Editing a minibinder against bacterial shikimate kinase

A tyrosine on a helix near the C-terminus of bacterial shikimate kinase marks this binding site, offering both an aromatic face and a hydroxyl. The rest of the site takes in a helix bearing leucines and a phenylalanine, a strand, and several charged side chains.

Target sequence: MKRDKISVVGFMGSGKTTIGLLLANFLNYFFYDLDEYIEKKEGKSIKDIFADYGEEHFRNLESFYLKELIEKHNKIVISTGGGIIKREINRKLLKEKTFVVFLDGSFEVFMNRLEGTEEKDKRPLMSLGKDELYNLWISRKPLYEEVATLKINVDSKTPYQIVREILDFYGKM

Starting binder, 79 residues: MRVRLLEELPDGRFRLRAGFTDEDVRRLAAETGDPSERRYVEILFRLSEDIAIEQGDEETAARIREMFDRYREYLRRLQ

Folding the sequences together gives this model.
Amino acid sequence: MKRDKISVVGFMGSGKTTIGLLLANFLNYFFYDLDEYIEKKEGKSIKDIFADYGEEHFRNLESFYLKELIEKHNKIVISTGGGIIKREINRKLLKEKTFVVFLDGSFEVFMNRLEGTEEKDKRPLMSLGKDELYNLWISRKPLYEEVATLKINVDSKTPYQIVREILDFYGKM
Amino acid sequence: MRVRLLEELPDGRFRLRAGFTDEDVRRLAAETGDPSERRYVEILFRLSEDIAIEQGDEETAARIREMFDRYREYLRRLQ
């Protein structure tokens, strides 16, 4: 049975927002960026939420709003934050209620993509050194794999090629 | 937010959605009142142009650039 809720997961720099927007366009689904949704609902940036209340509080909000989006809507694409898979309850919700696209790729490609964007200035974890980010990437990769319905390697592919692969798989279901 | 700029042709190529007009651009500008929604629409316009170029369809790419210019102009008028 085809699920009409798509979640896009992956490490920072993997292209979740880019791919999510294109998917929503071609499917005529609503697009949500979960981090932006949290910021709108809370009236604070994620950086300020971390600074004012800490990571645990942010993870509580993240779980709450992920559940809200999934329960309240059909025909949606949700671009998620890189840490969405840290909590088991989020992993279960994603795996059980959504078609999960994992955007996989090399750490070097992800770091190069982040270098030229303002996205790195908005994320609390981007203050980490490169070695710390690499360890984070390594630790998170098995968790993305755990929830994935479809894993796509993004190295050397354009956004169009990636979306074509996703749509071809999604349409056959 | 829901925005549909491109449609898929039977042969798998993409083009600017049939019937996407200046009025649709004006309506889109009026409907995207929030900065994050405006940013996503801009990303989608840029991605759509890139797809047209990748497909070798320079006419569609130029039309998308023109529509993007009109979108930004309509946003300025609304301020």

That tyrosine is target Y160. The binder's second helix runs from target E36, across L21 and L22, to Y160. Its first two strands cover target F26, and its N-terminal loop lies along target N25 to F31. All structures and binding effects described here are computed, and none is measured.

Mutant 1. Per the model, R4Q probably makes little difference to affinity for the target. R4, in the binder's N-terminal loop, only grazes target N25 and N28, and Q4 finds no lasting partner. The binder also adopts a different pose, so the comparison involves more than one side chain. The starting design remains the running best.

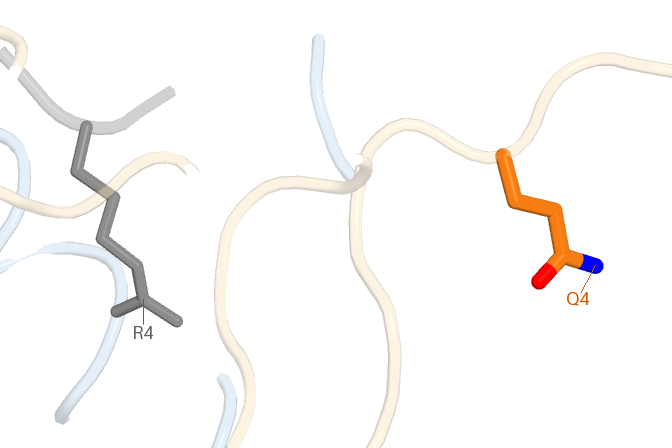
R4Q with the old binder laid onto the new pose, the old side chain gray and the new one orange; target residues, blue in close-ups, are too distant to be drawn here. The close-ups each come from a single predicted structure, whose polar contacts are dashed; the description keeps to bonds found in a majority of the models.

Mutant 2. Following R4Q/E8Q, the binder is predicted to bind more strongly. Q4 now hydrogen-bonds to the backbone of target N25 and F26. On the binder's first strand, position 8 gives up a salt bridge with target R164 and only brushes F26, L167 and D168. Binder I51 gains contact with target F26, and binder Q55 packs against and hydrogen-bonds to target Y160. Since R4Q alone is neutral, E8Q appears to matter, either by itself or together with Q4. Both edits are carried forward.

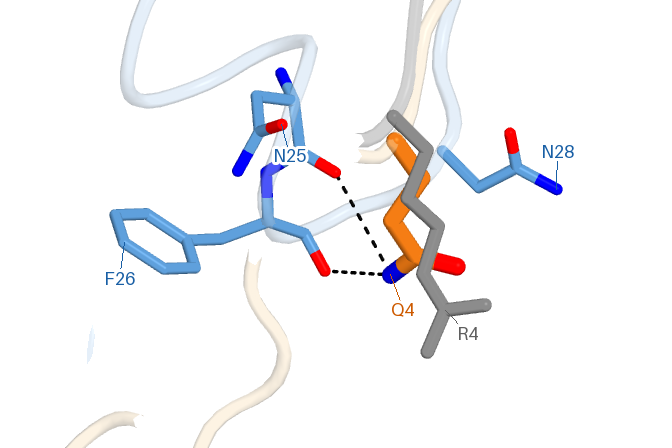
R4Q beside target N25, F26 and N28.

Mutant 3. Grafting L44Q onto the running best greatly loosens its predicted grip on the target. L44, on the binder's second helix, rests against target N25 in the running best and against L21 and L22 in the starting design. With glutamine, the binder cannot be placed reliably. A polar amide may be costly to bury beside those leucines, though there is no dependable structure to confirm this.

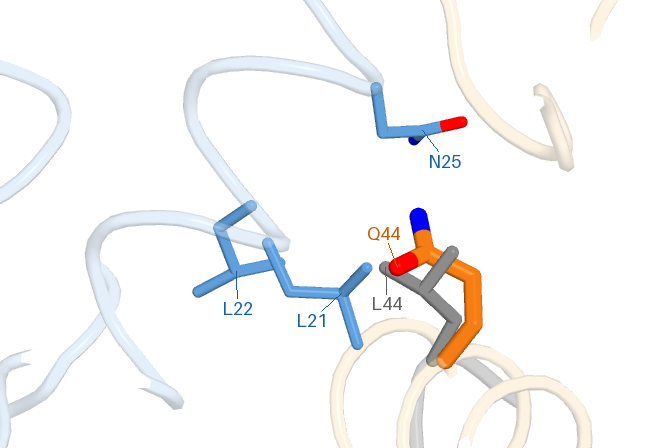
L44Q with target L21, L22 and N25.

Mutant 4. Relative to the running best, F14L seems to disfavor complex formation in the model. From the binder's second strand, F14 reaches target F26, Y160, R164 and L167. Leucine keeps only the aromatic partners, and binder I51 loses contact with target F26. The smaller side chain is still hydrophobic but probably cannot span this patch as the ring does.

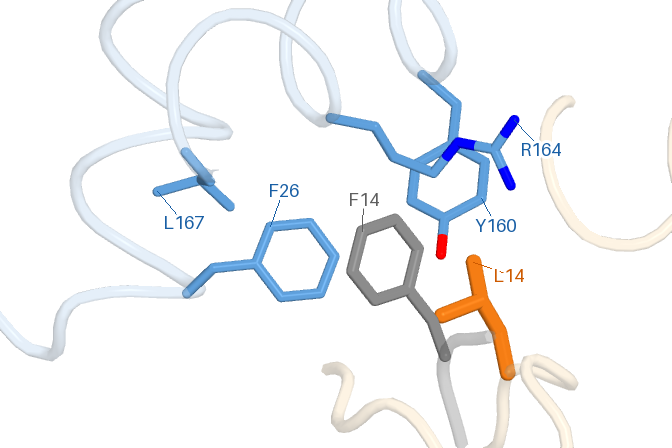
F14L among target F26, Y160, R164 and L167.

Mutant 5. Per the model, L6A probably lowers affinity. L6, on the binder's first strand, leans on target F26 and makes a backbone hydrogen bond to target N25. Alanine still touches F26 but loses that bond. Binder Q4 also loses its bond to target F26, and binder F14 parts from target Y160 and R164, although binder L47 gains target P159. Leucine's bulk may help seat the neighboring loop and strand.

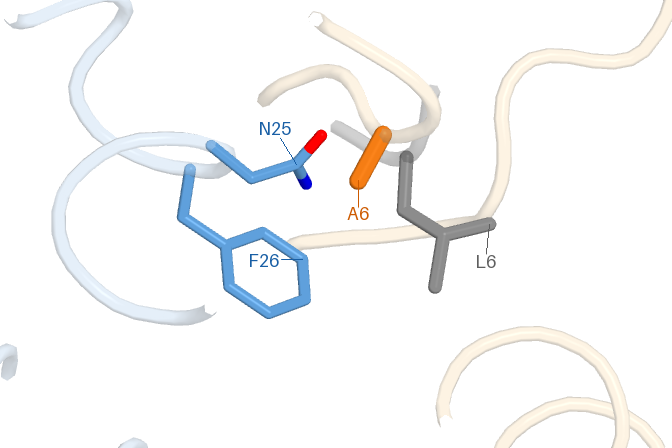
L6A next to target N25 and F26.

Mutant 6. Following L6F, the binder is expected to bind more weakly. The ring keeps contact with target F26, but the backbone bond to target N25 disappears again. Binder Q4 loses its bonds to the target backbone and binder F14 loses target R164, while binder L47 again picks up target P159. With smaller and larger side chains both faring worse, position 6 seems to depend on leucine's shape.

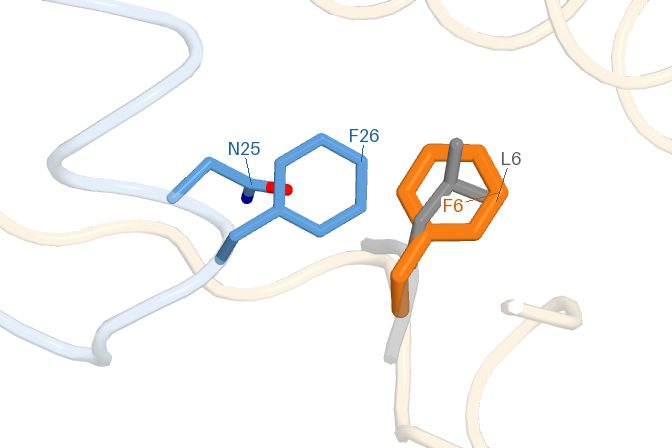
L6F next to target N25 and F26.

Mutant 7. Grafting Q4R/Y40D onto the running best sharply loosens its modelled grip. R4 lies against target N28 without glutamine's bonds to the target backbone. On the binder's second helix, Y40 contacts target T17, L21, F31 and E36, and hydrogen-bonds to E36. Aspartate keeps L21 and F31 but brings a negative charge close to that glutamate. Binder G12 gains a backbone bond to target Y160, while binder I51 loses target F26. Repulsion is a plausible cause, but the two edits cannot be separated.

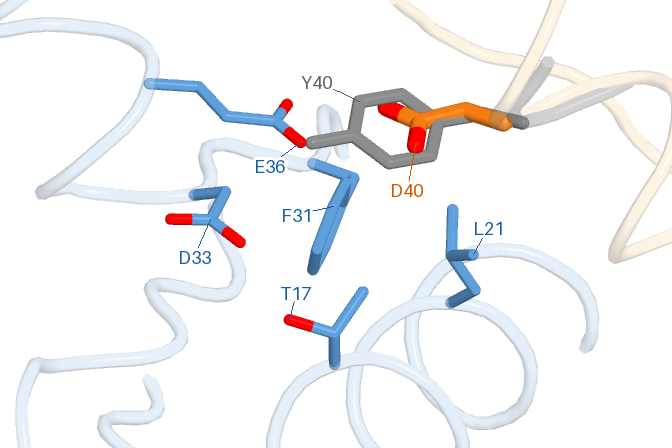
Y40D with target T17, L21, F31, D33 and E36.

Mutant 8. Relative to the running best, V3A/L5F is predicted to disfavor complex formation. Both positions lie in the binder's N-terminal loop. Position 3 skims target N25 before and after, and position 5 keeps its backbone hydrogen bond to the same residue. The contacts do not explain the loss or show which edit is responsible.

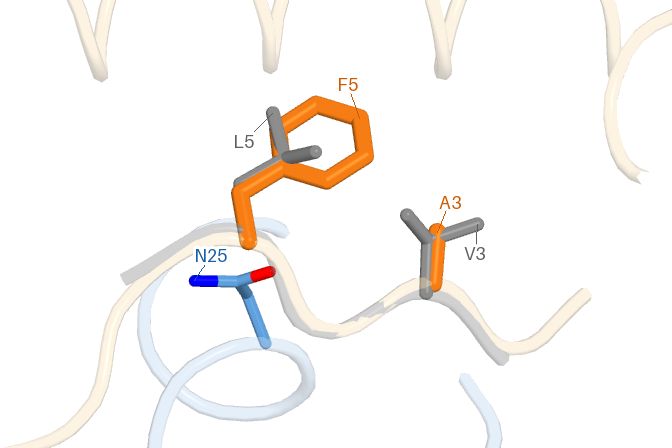
V3A/L5F near target N25.

Mutant 9. Per the model, E54I probably lowers affinity by a wide margin. E54, on the binder's second helix, hydrogen-bonds to target T158 and lies against both T158 and Y160. The isoleucine mutant yields no trustworthy pose. A branched, wholly nonpolar side chain may be a poor match for this hydroxyl-bearing end of the site.

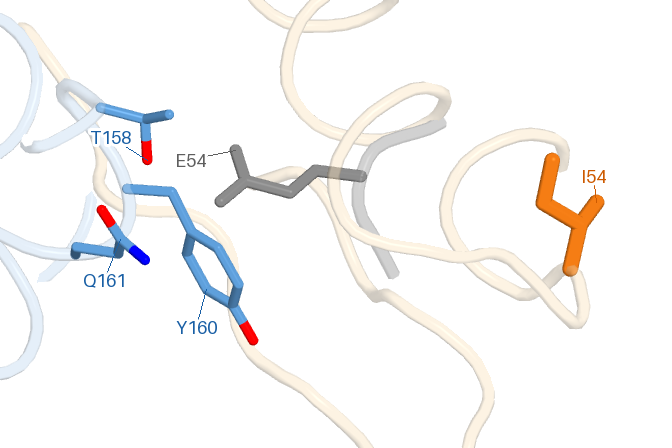
E54I laid onto the earlier design's pose, with target T158, Y160 and Q161.

Mutant 10. Following Y40H, the binder is predicted to bind more strongly. Histidine retains the packing against target L21 and F31 and the hydrogen bond to target E36, while shedding tyrosine's packing against T17 and E36. A compact polar ring may fit more comfortably between the hydrophobic surface and the carboxylate, without the charge conflict of aspartate. Y40H joins the running best.

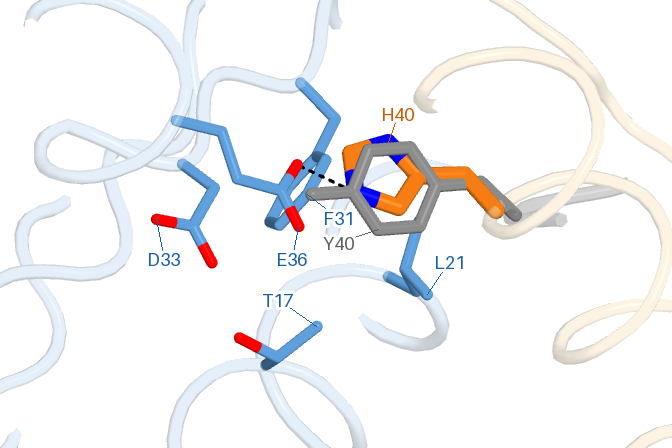
Y40H with target T17, L21, F31, D33 and E36.

Mutant 11. Grafting M1S onto the running best loosens its computed grip. Binder M1 forms a backbone-to-backbone hydrogen bond with F31 on the target's strand, whereas serine only brushes target F30 and F31. A new contact between binder Q4 and target N28 does not compensate. Although the lost bond belongs to the main chain, methionine may help hold the terminus where it can form.

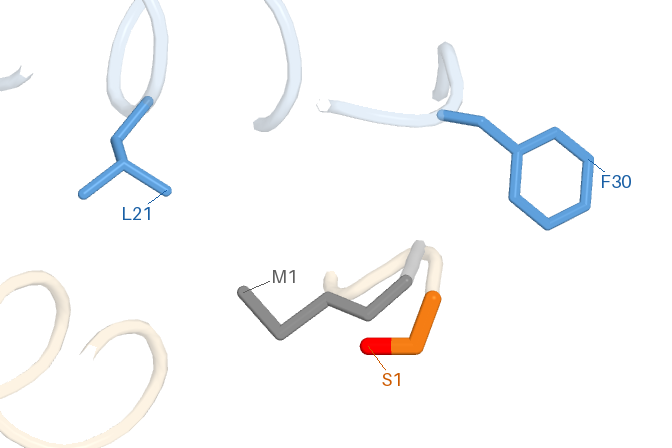
M1S near target L21 and F30.

Mutant 12. Relative to the running best, E54T seems to leave modelled complex formation largely unaffected. Threonine stays against target Y160 but loses both the bond and the packing with target T158. That hydrogen bond therefore looks dispensable, and its loss alone is unlikely to explain E54I. Threonine is branched like isoleucine, so its polarity or smaller size may be the difference. The running best keeps E54.

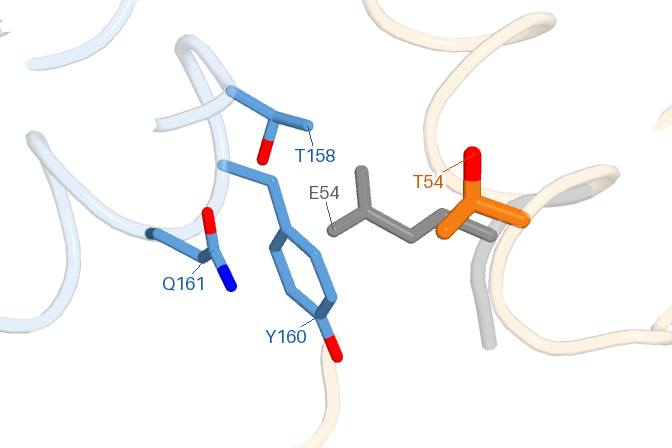
E54T with target T158, Y160 and Q161.

Mutant 13. Per the model, L6Y/L44F probably lowers affinity severely. Y6 touches target F26 but lacks the backbone bond to target N25, as alanine and phenylalanine do. F44 keeps target L22 and N25 but loses L21. In the binder's loop, R2 comes away from target N28 and Y29, and Q4 stops packing against N25. The rings may be too bulky for close seating, though neither edit is tested alone.

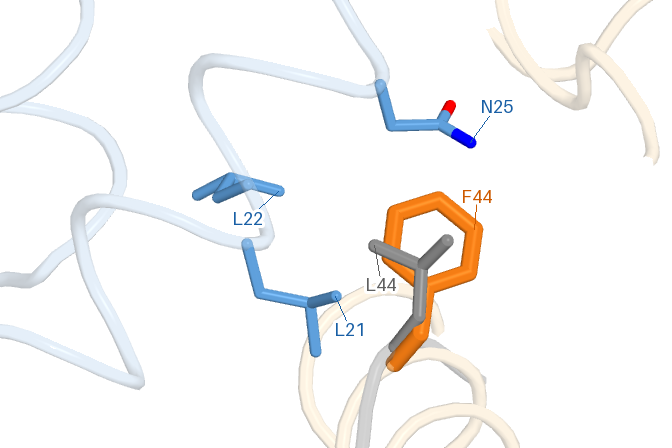
L44F with target L21, L22 and N25.

Mutant 14. Following E54R, the binder is expected to bind far more weakly. The pose changes, and position 54 leaves target T158 and Y160 for a salt bridge with target D168, close to the like-charged R164. The long cationic side chain seems not to suit the original arrangement, and a new salt bridge is evidently no guarantee of a better interface.

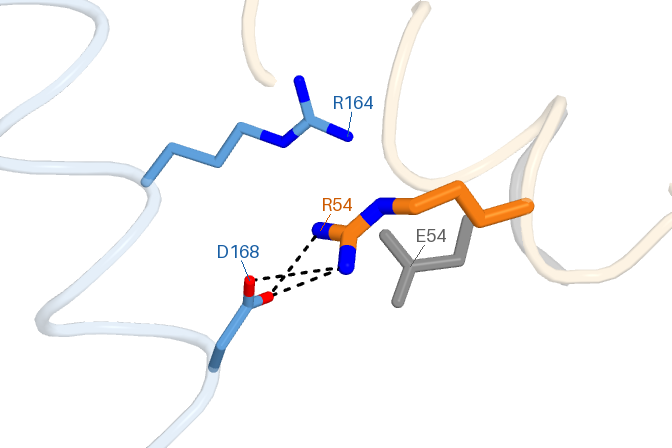
E54R with the old binder laid onto the new pose, beside target R164 and D168.

Mutant 15. Grafting L47V onto the running best improves its predicted grip. On the binder's second helix, valine keeps leucine's contacts with target T18 and L22 and adds P159. Binder F14 now reaches target V163 and binder I43 reaches target T18, while binder Q4 gives up packing against target N25. The shorter side chain may let the helix settle more snugly. L47V is carried forward.

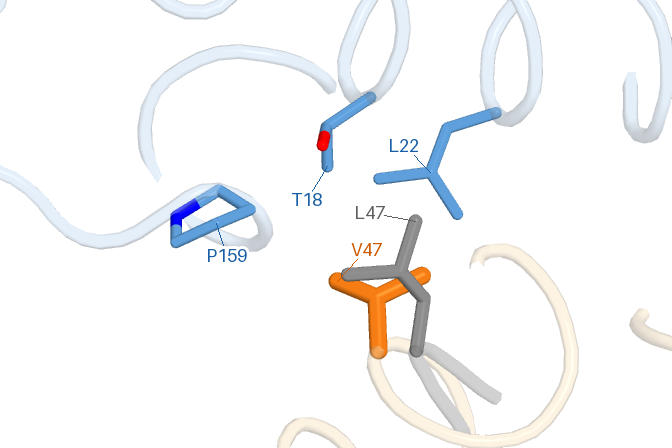
L47V among target T18, L22 and P159.

Mutant 16. Relative to the running best, F14N is computed to disfavor complex formation. Asparagine still touches target F26 and Y160 and adds a hydrogen bond to Y160, but it falls short of V163 and R164. Binder V47 loses target T18, although binder L44 gains target L21 and N25, and binder Q4 regains N25. As with F14L, reduced coverage is the likely cost, and the new bond does not repay it.

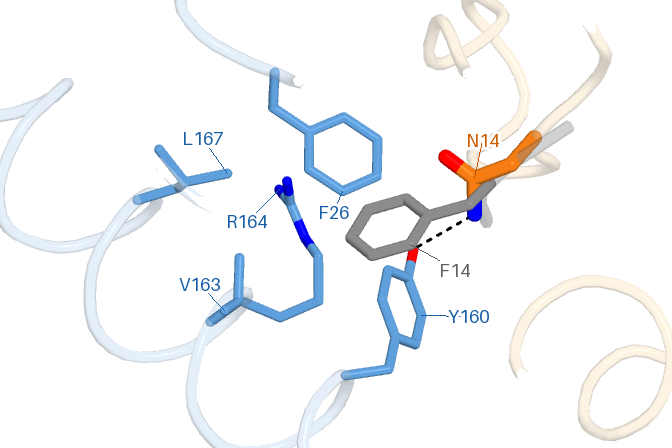
F14N among target F26, Y160, V163, R164 and L167.

Mutant 17. Per the model, T60D probably boosts affinity. Position 60 lies on the binder's third helix, and neither side chain has a persistent contact with the target. Elsewhere, binder L44 gains packing against target L21 and L22. The effect may be indirect, perhaps through how the binder's helices sit together, but the contacts do not show a mechanism. T60D joins the running best.

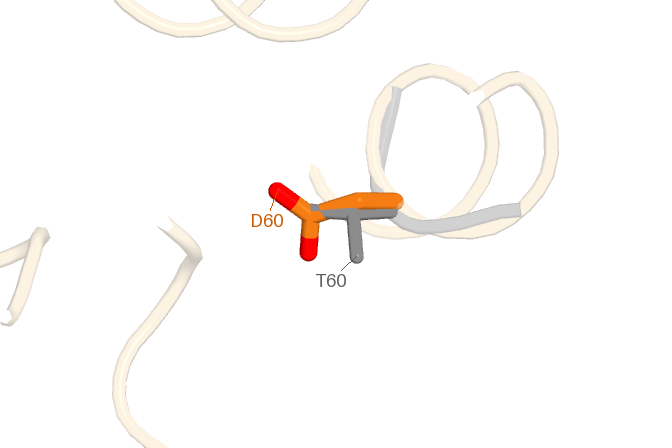
T60D, with no target residue near enough to draw.

Mutant 18. Following V3E, the binder is predicted to bind more weakly. V3 only grazes target N25, and glutamate makes no stable contact. The larger changes are next door: binder M1 loses its backbone bond with target F31, and binder R2 loses target Y29. Valine favors extended backbones and may help keep this loop aligned with the target. The running best keeps V3.

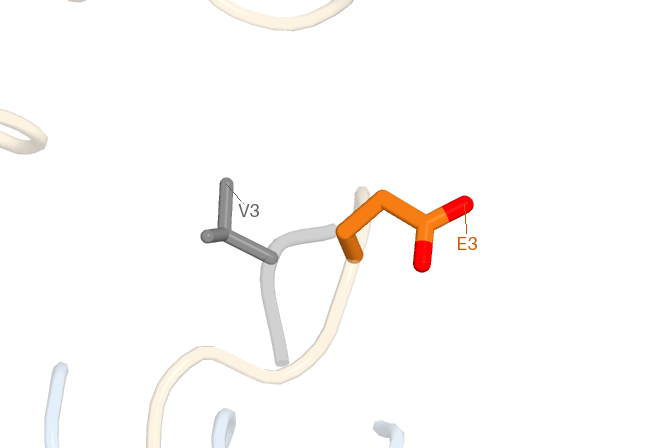
V3E, with no target residue near enough to draw.

The best design overall is mutant 17, which carries R4Q/E8Q/Y40H/L47V/T60D. It is predicted to bind far better than the starting design, and its interface is modelled with confidence.

Final binder: MRVQLLEQLPDGRFRLRAGFTDEDVRRLAAETGDPSERRHVEILFRVSEDIAIEQGDEEDAARIREMFDRYREYLRRLQ

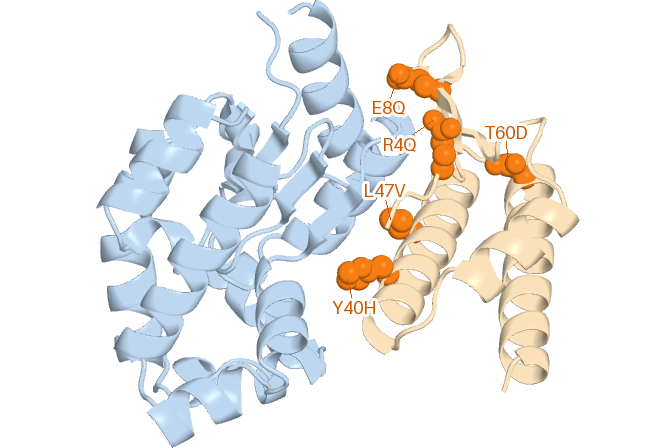
The whole final complex, with the target pale blue, the binder pale orange and the side chains that differ from the start as orange spheres.

Against this target, the predictions favor a hydrophobic center of closely fitted side chains. Binder I43, L44, V47 and I51 cover target T18, L21, L22, P159 and Y160, with valine preferred over leucine at 47 and leucine over glutamine at 44. Position 14 does best with phenylalanine, which spans target F26, Y160, V163 and R164. Position 6 does best with leucine, the only residue tried there that both meets target F26 and keeps the backbone bond to N25.

Around that center, the predictions favor polar partners. Binder H40 bonds to target E36, binder Q55 to target Y160, and binder Q4, accompanied by Q8, to the backbone of target N25. Position 54 accepts glutamate or threonine. The binder's N-terminal loop fares best with M1 and V3 retained and its backbone paired with target F31, and D60 helps from outside the interface. The salt bridges from binder D34 and R39 to target K40 and E36 are present in the final design, but no edit tests them.

The predictions argue against shrinking position 14, resizing position 6, placing a polar amide at 44, or using isoleucine or arginine at 54. An acid at 40 facing target E36 and an aromatic ring at 44 also look unfavorable, though each is seen only alongside another edit.